An exposed edge of a beta sheet poses a chemical problem with two parts: backbone groups that need hydrogen-bond partners, and neighbouring side chains, some oily and some charged, that need suitable company. This site on the CRISPR-associated exonuclease Cas4 from Archaeoglobales offered such an edge, flanked by helices. All structures and binding outcomes here were computed, not measured.

The target: MRWSYFSYFMPAKLDRKLMEKGRRAEEVVEKKLSHLGLRRARNRELYFRNYTLVGRPDFVTRDFVVEVKSSVAQQYLLPNLAQLNLYMLMEGKKLGLLVFAGNGMDKMKIIYTSFSRSIIRQTIAYFDALWGYIREGVIPEIVFEVAQPVCRSCSFARLCGVKGYKRF

The starting binder, an 84-residue miniprotein: SSIKIVEIEINNERSRSGGIATNRIIVRTIVFDDDDPDNEEVLEEEIIEWETDEDDDVEVIVPARLPTRDGSFSLTLRFRNRRR

Structure prediction before any mutation:
């Protein structure tokens, strides 16, 4: 939660190499899965009482929402499924594909899943709590005292205050 | 809550000398609890391997299905081995 909190107040760092890698992965998926009838999605909004969630899936089909990742994110499965479920809700789809594609044409991983009300409830509870912290200006509590492997890629590790983050 | 996913790994390796592509698909049906996502159970696993000419297009029907209220669903995948 702290990453989301800091991201709200601070501009996202733009990394052209990461953006280019993501764009290339989407091109690979468009070529290899072209028969699925992929269409570029538009920005969508979910309105809640106190906030609005805005997002855009990479692609939509008649049956699916499709989200492309440029790197393997197996250890972050739940965050990726949460995003995918939000996109399914935004687009009114019951099915979703989470596609992992690198720069190479030789490997692809696909996670195929159906809409989960349980994941949606957890995701909404997360954003409700996050909004409470943002509104009050209170930094969210840490659920762990020692830096986790995910902290290695965190832009806010210095501000977060978890112990041992430099070890990664 | 119990979450069911179908994980599909696709490998298409071409020979460095050319002419042959090796294709491998692994399909896993996985269940986990969203409260304990590190405790995954693999319900089914299927491995399909074959060789093709590098210029041949490949179509595969993935047999794994996700039960829905409206019935089961299967995913058909098509791959192009040619570069364009």
């Amino acid at each position: 939660m702290r990453w989301s909190y800091f991201s709200y107040f601070m501009p996202a760092k733009l990394d052209r190499k990461l953006m280019e890698k993501g764009r290339r992965a989407e091109e690979v998926v468009e070529k290899k899965l072209s028969h699925l009838g992929l269409r570029r999605a538009r920005n969508r909004e979910l309105y809640f009482r106190n906030y609005t969630l805005v997002g855009r899936p990479d692609f939509v089909t008649r049956d699916f929402v499709v989200e492309v990742k440029s790197s393997v994110a197996q250890q972050y499965l739940l965050p990726n499924l949460a995003q995918l479920n939000l996109y399914m809700l935004m687009e009114g789809k019951k099915l979703g594909l989470l596609v992992f594609a690198g720069n190479g044409m030789d490997k692809m991983k696909i996670i195929y899943t159906s809409f989960s009300r349980s994941i949606i409830r957890q995701t909404i509870a997360y954003f409700d709590a996050l909004w409470g912290y943002i509104r009050e200006g209170v930094i969210p509590e840490i659920v762990f005292e020692v830096a986790q492997p995910v902290c290695r890629s965190c832009s806010f590790a210095r501000l977060c205050g978890v112990k041992g983050y430099k070890r990664f | 809550s119990s979450i069911k996913i179908v994980e599909i790994e696709i490998n298409n390796e071409r020979s460095r000398s050319g002419g042959i592509a090796t294709n491998r698909i692994i399909v896993r049906t996985i269940v986990f609890d969203d409260d304990d996502p590190d405790n995954e159970e693999v319900l089914e696993e299927e491995i399909i391997e074959w060789e093709t000419d590098e210029d041949d297009d490949v179509e595969v029907i993935v047999p794994a299905r996700l039960p829905t209220r409206d019935g089961s669903f299967s995913l058909t995948l098509r791959f192009r081995n040619r570069r364009r």

The binder's first strand ran along the target's edge, with Val6, Ile8, Ile10 and Asn12 making backbone hydrogen bonds to the target's Tyr112, Ile110, Met108 and Asp106, respectively. Each design below swapped binder residues in the incumbent, the best design up to that point.

As far as predicted binding went, swapping asparagine 12 to threonine was severely detrimental. Asn12 had paired with the target's Asp106 at the end of the strand, and the variant had no reliable docked position. Threonine keeps the same backbone groups, so the contacts left the loss unexplained.

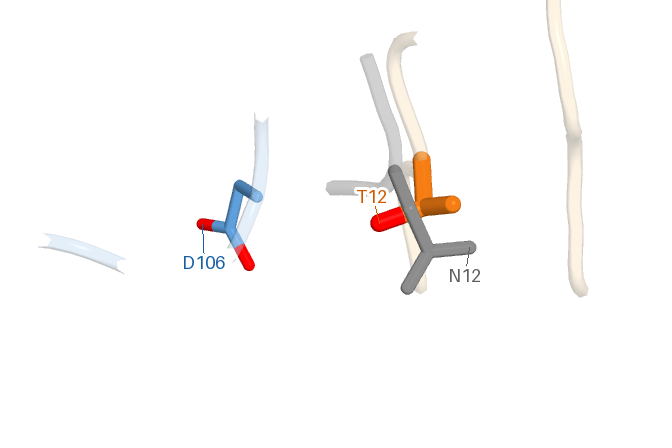
Asparagine 12 to threonine beside the target's Asp106, with the old side chain gray, the new one orange and target residues blue. Only one of the repeated predictions is pictured each time, with dashes for its possible hydrogen bonds; a bond that most other predictions lack is treated as absent in the text.

In terms of modelled binding, asparagine 12 to histidine was a long step backward. His12 kept the backbone bond and rested against the target's Asp106, but the binder shifted. Despite new contacts elsewhere, its Asp34 lost a hydrogen bond to the target's Ser118 and its Phe32 left the target's Leu81.

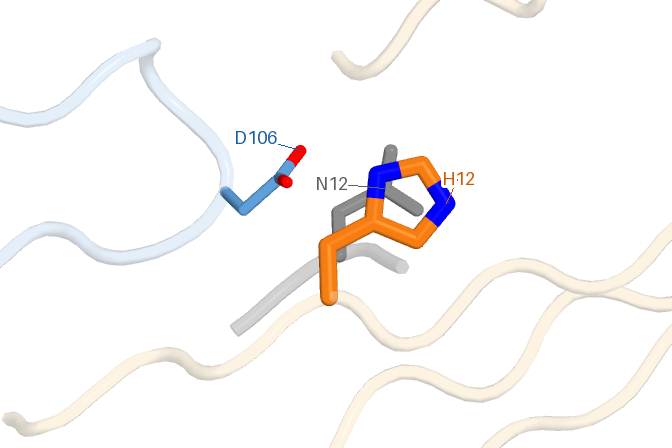
Asparagine 12 to histidine, with the target's Asp106.

Next came valine 6 to proline, asparagine 11 to leucine and aspartate 34 to asparagine, and the predicted hold was far looser. No credible complex emerged. Proline lacks the amide hydrogen used in strand pairing, making it a suspect opposite the target's Tyr112, though the other swaps also altered interface residues.

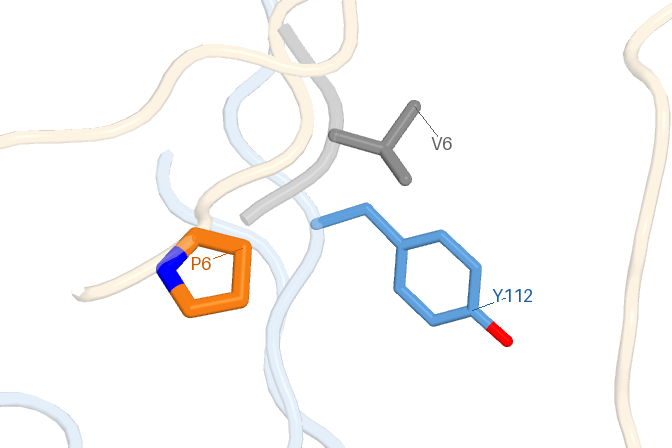
Valine 6 to proline, overlaid on the earlier pose, with the target's Tyr112.

With isoleucine 10 to glutamate, predicted binding weakened drastically. Ile10 had paired with the target's Met108, whereas the variant could not be placed with confidence. A charge is probably costly beside the target's oily Met108 and Ile110.

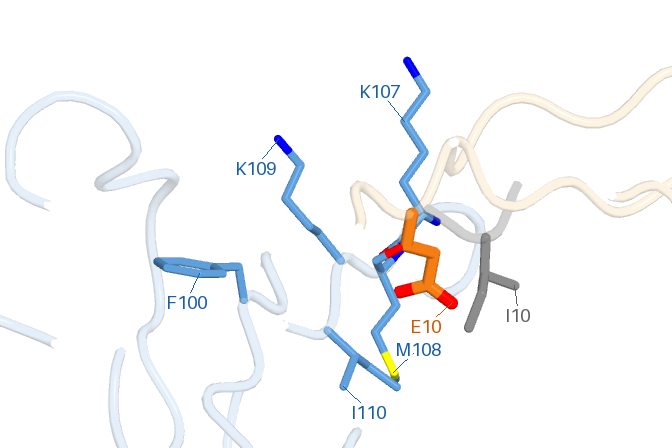
Isoleucine 10 to glutamate, overlaid on the earlier pose, near the target's Phe100, Met108 and Ile110.

Carrying leucine 66 to phenylalanine, the binder was expected to bind about as before. The ring still lay against the target's Tyr112 and Thr113 but no longer reached Ser114. This spot apparently accepted a larger hydrophobe without rewarding it, and leucine stayed.

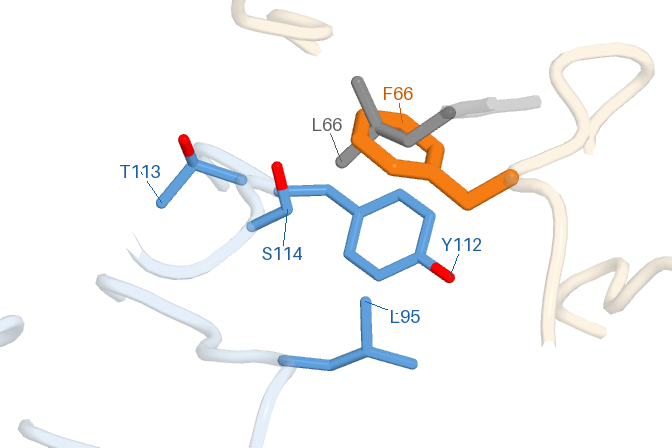
Leucine 66 to phenylalanine, with the target's Leu95, Tyr112, Thr113 and Ser114.

For predicted binding, isoleucine 3 to threonine, isoleucine 5 to leucine and isoleucine 8 to threonine were highly detrimental together. The original residues had met the target's Ile119, Ile111 and Ile110, respectively, and the variant found no dependable pose. Smaller, more polar threonines may have suited those isoleucines poorly.

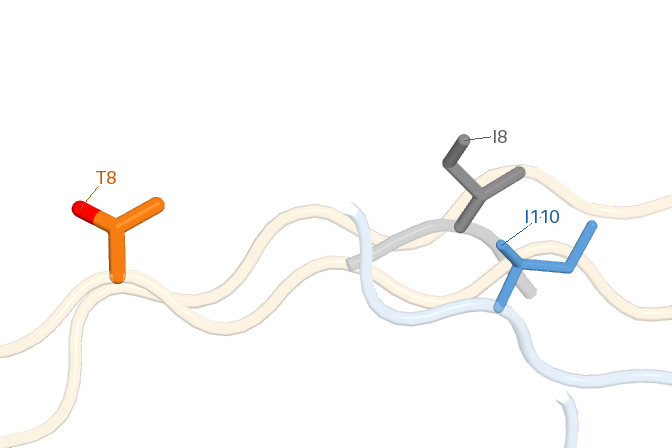
Isoleucine 8 to threonine, overlaid on the earlier pose, with the target's Ile110.

The design with glutamate 7 to glutamine, aspartate 34 to phenylalanine and arginine 78 to tyrosine fell far behind the incumbent in modelled binding. Its placement was uncertain. Glutamine could not reproduce the salt bridge to the target's Lys109, nor phenylalanine the side-chain hydrogen bonding available at Ser118 and Gln122. Arg78 had also leaned on the target's His35, so blame could not be assigned.

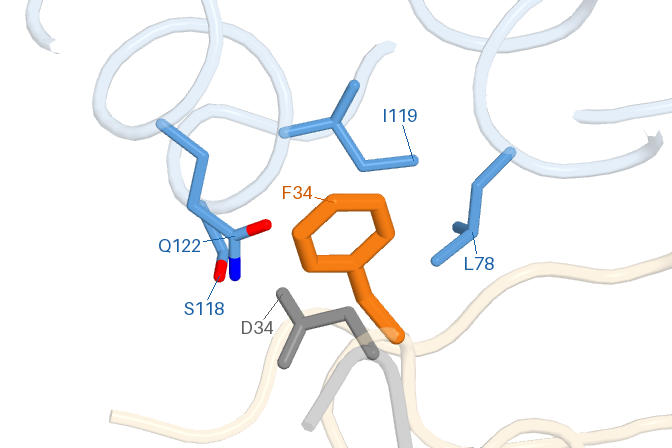
Aspartate 34 to phenylalanine, overlaid on the earlier pose, with the target's Leu78, Ser118, Ile119 and Gln122.

Swapping asparagine 12 to tyrosine, isoleucine 47 to glutamate and phenylalanine 73 to tyrosine left the predicted grip much looser. No convincing pose remained. Phe73 had nestled among the target's Phe64, Leu95 and Tyr112, where a hydroxyl might be unwelcome, but position 12 had already proved sensitive alone. Ile47 had made no lasting target contact.

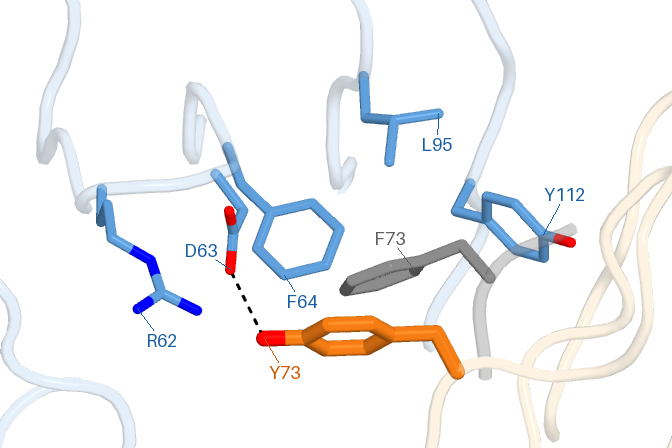
Phenylalanine 73 to tyrosine, near the target's Phe64, Leu95 and Tyr112.

With proline 67 to arginine, predicted binding improved, and this design became the incumbent. Neither residue steadily touched the target. Elsewhere, the binder's Ile5 gained the target's Thr113, while its Phe73 let go of Phe64 and Tyr112. Removing proline may have let the fourth strand settle differently, though the contacts gave no clear cause.

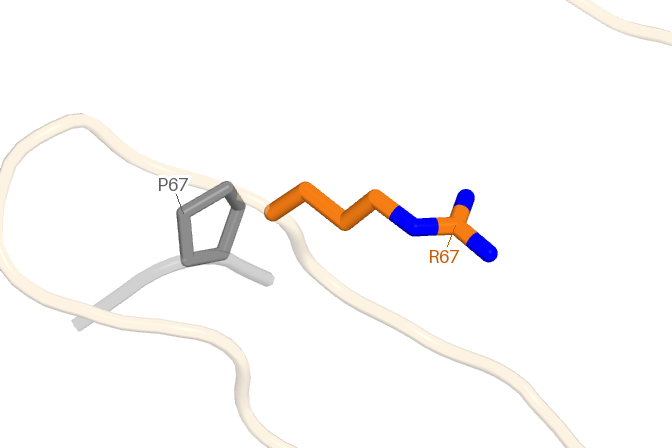
Proline 67 to arginine, with no target residue close enough to draw.

Given asparagine 12 to arginine, the binder was predicted to bind much as the incumbent did. Like Asn12 in that design, Arg12 paired with and lay against the target's Asp106, and no salt bridge appeared. Why arginine was tolerated when threonine and histidine were not was unclear, and the background had changed too. Asparagine stayed.

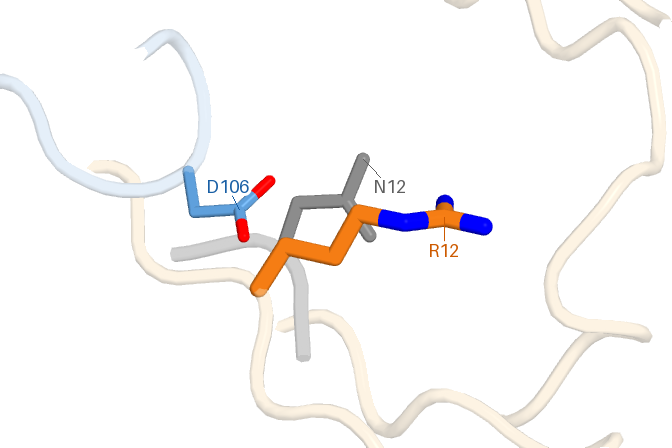
Asparagine 12 to arginine, with the target's Asp106.

As far as computed binding went, glutamate 40 to glutamine, tryptophan 50 to tyrosine and proline 63 to glutamate were beneficial, and all three entered the incumbent. Position 40 only grazed the target's Leu77 before and after, and the other two had no steady contact. The binder's Leu75 newly reached the target's Leu97, suggesting an indirect effect that no single swap could claim.

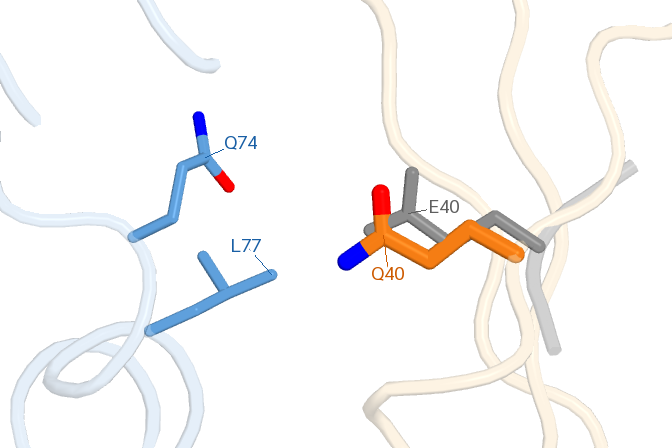
Glutamate 40 to glutamine, with the target's Gln74 and Leu77.

In predicted binding, glutamate 7 to isoleucine, phenylalanine 32 to leucine and aspartate 34 to glutamate were a step backward. Leu32 still touched the target's Leu77, and Glu34 added Ser116 to its hydrogen-bond partners. However, Ile7 gave up the salt bridge to the target's Lys109, and the binder's Lys4 lost its backbone bond to Thr113. Those losses may have outweighed the gains.

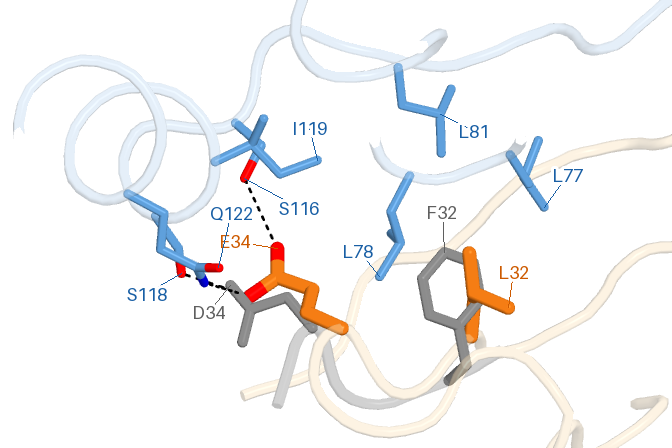
Aspartate 34 to glutamate and phenylalanine 32 to leucine, with the target's Leu77, Ser116, Ser118 and Gln122.

The following swaps were valine 6 to leucine, isoleucine 10 to phenylalanine and leucine 75 to phenylalanine, and the modelled hold was looser. Positions 6 and 75 kept their partners. Phe10 retained its backbone bond but traded packing on the target's Met108 and Ile110 for Lys32, while the binder's Ile8 stopped packing on Ile110. The added bulk may have fitted this sheet face badly.

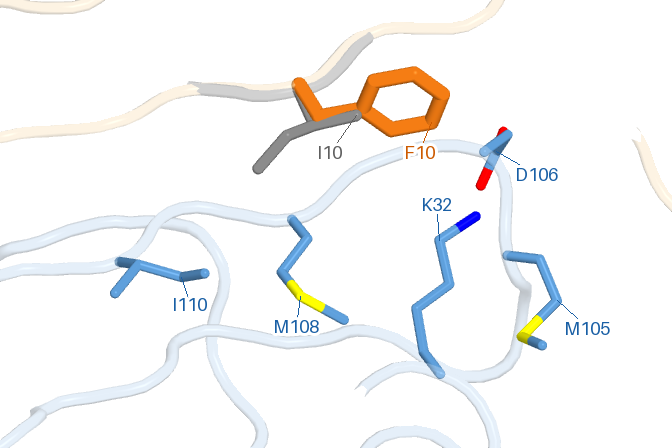
Isoleucine 10 to phenylalanine, with the target's Lys32, Met108 and Ile110.

With serine 74 to asparagine, threonine 76 to isoleucine and phenylalanine 79 to tryptophan, predicted binding held steady, so the incumbent stood. Trp79 reached the target's Lys32 and Met108, but the binder's Ile10 lost its packing on Met108, and Asn74 dropped the backbone bond to Tyr112. Position 76 stayed peripheral. Gains and losses perhaps cancelled.

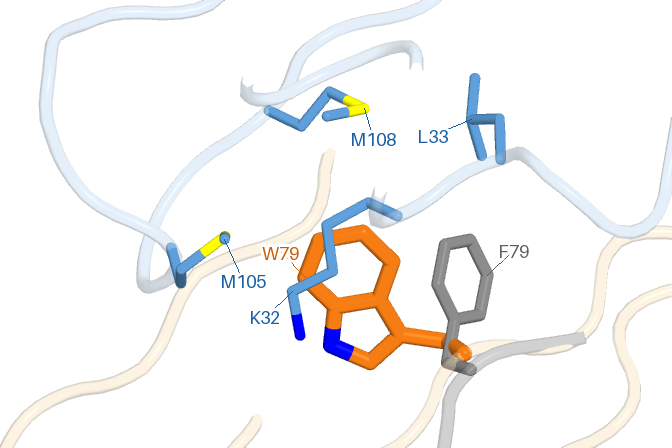
Phenylalanine 79 to tryptophan, with the target's Lys32, Leu33, Met105 and Met108.

Bearing isoleucine 8 to proline, isoleucine 10 to alanine and leucine 77 to glycine, the binder was expected to bind far less readily. No trustworthy complex formed. All three original side chains had covered the target's Ile110, so stripping them back while putting proline into the paired strand plausibly undermined both packing and hydrogen bonding.

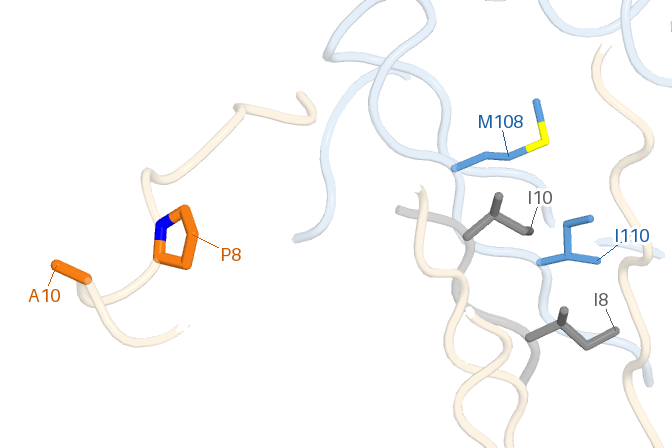
Isoleucine 8 to proline and isoleucine 10 to alanine, overlaid on the earlier pose, with the target's Met108 and Ile110.

For modelled binding, valine 6 to isoleucine, isoleucine 8 to valine and arginine 78 to lysine were neutral, and were not kept. Backbone bonds to the target's Tyr112, Ile110 and His35 survived, although the shorter Val8 no longer packed on Ile110. Keeping branched hydrophobes on the strand and a long side chain at 78 probably limited the disruption.

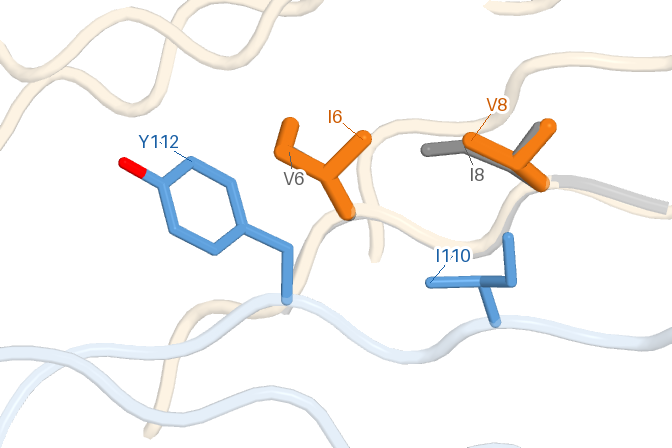
Valine 6 to isoleucine and isoleucine 8 to valine, with the target's Ile110 and Tyr112.

In terms of predicted binding, valine 6 to arginine, isoleucine 8 to glutamine and phenylalanine 79 to tyrosine were a major step back from the incumbent. The variant had no reliable pose. Phe79 had merely brushed the target's Leu33, so the likelier problem was placing long polar side chains over the target's Tyr112 and Ile110.

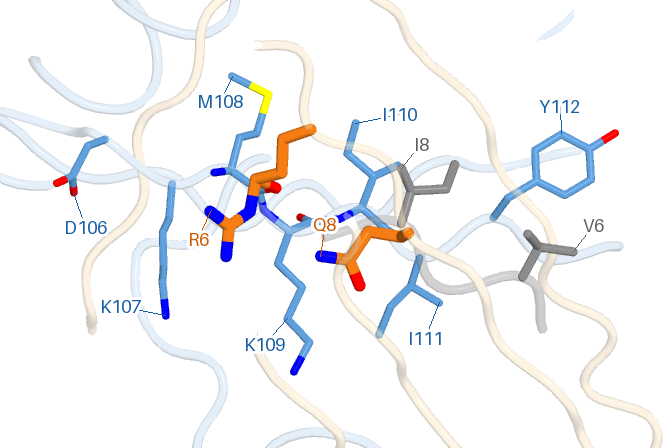
Isoleucine 8 to glutamine and valine 6 to arginine, overlaid on the earlier pose, along the target's Asp106 through Tyr112.

The best design overall carried proline 67 to arginine, glutamate 40 to glutamine, tryptophan 50 to tyrosine and proline 63 to glutamate. Its interface was confidently modelled, and its predicted binding far exceeded that of the start.

Its sequence: SSIKIVEIEINNERSRSGGIATNRIIVRTIVFDDDDPDNQEVLEEEIIEYETDEDDDVEVIVEARLRTRDGSFSLTLRFRNRRR

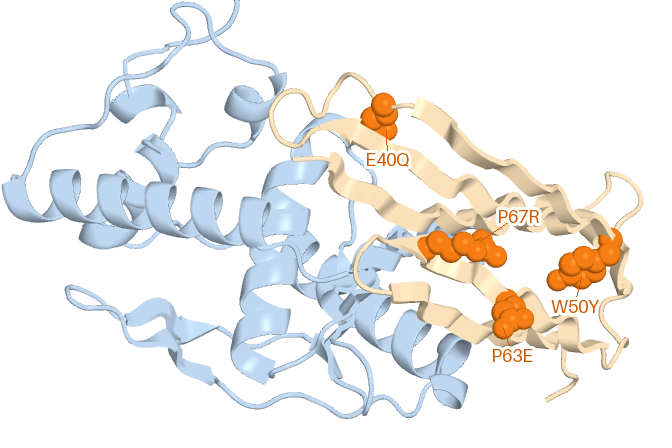
The whole final complex, with the target pale blue, the binder pale orange and side chains that differ from the start as orange spheres.

The predictions favored a binder that extended the target's sheet through positions 6, 8, 10 and 12, with branched hydrophobes at the first three and asparagine or arginine at the last. The best design backed this strand with hydrophobes at 3, 5, 32, 66, 73, 75 and 77. It also kept Glu7 against the target's Lys109, Asp34 against Ser118 and Gln122, and Arg78 against His35, although those roles were tested only in combinations.

The predictions disfavored glutamate at 10, threonine or histidine at 12, and combinations that put proline or polar residues at 6 or 8, or shrank or enlarged Ile10. Both gains came from designs that left the contact residues intact and replaced a proline in the fourth strand, so the scaffold behind the interface appeared to be the most promising place for change.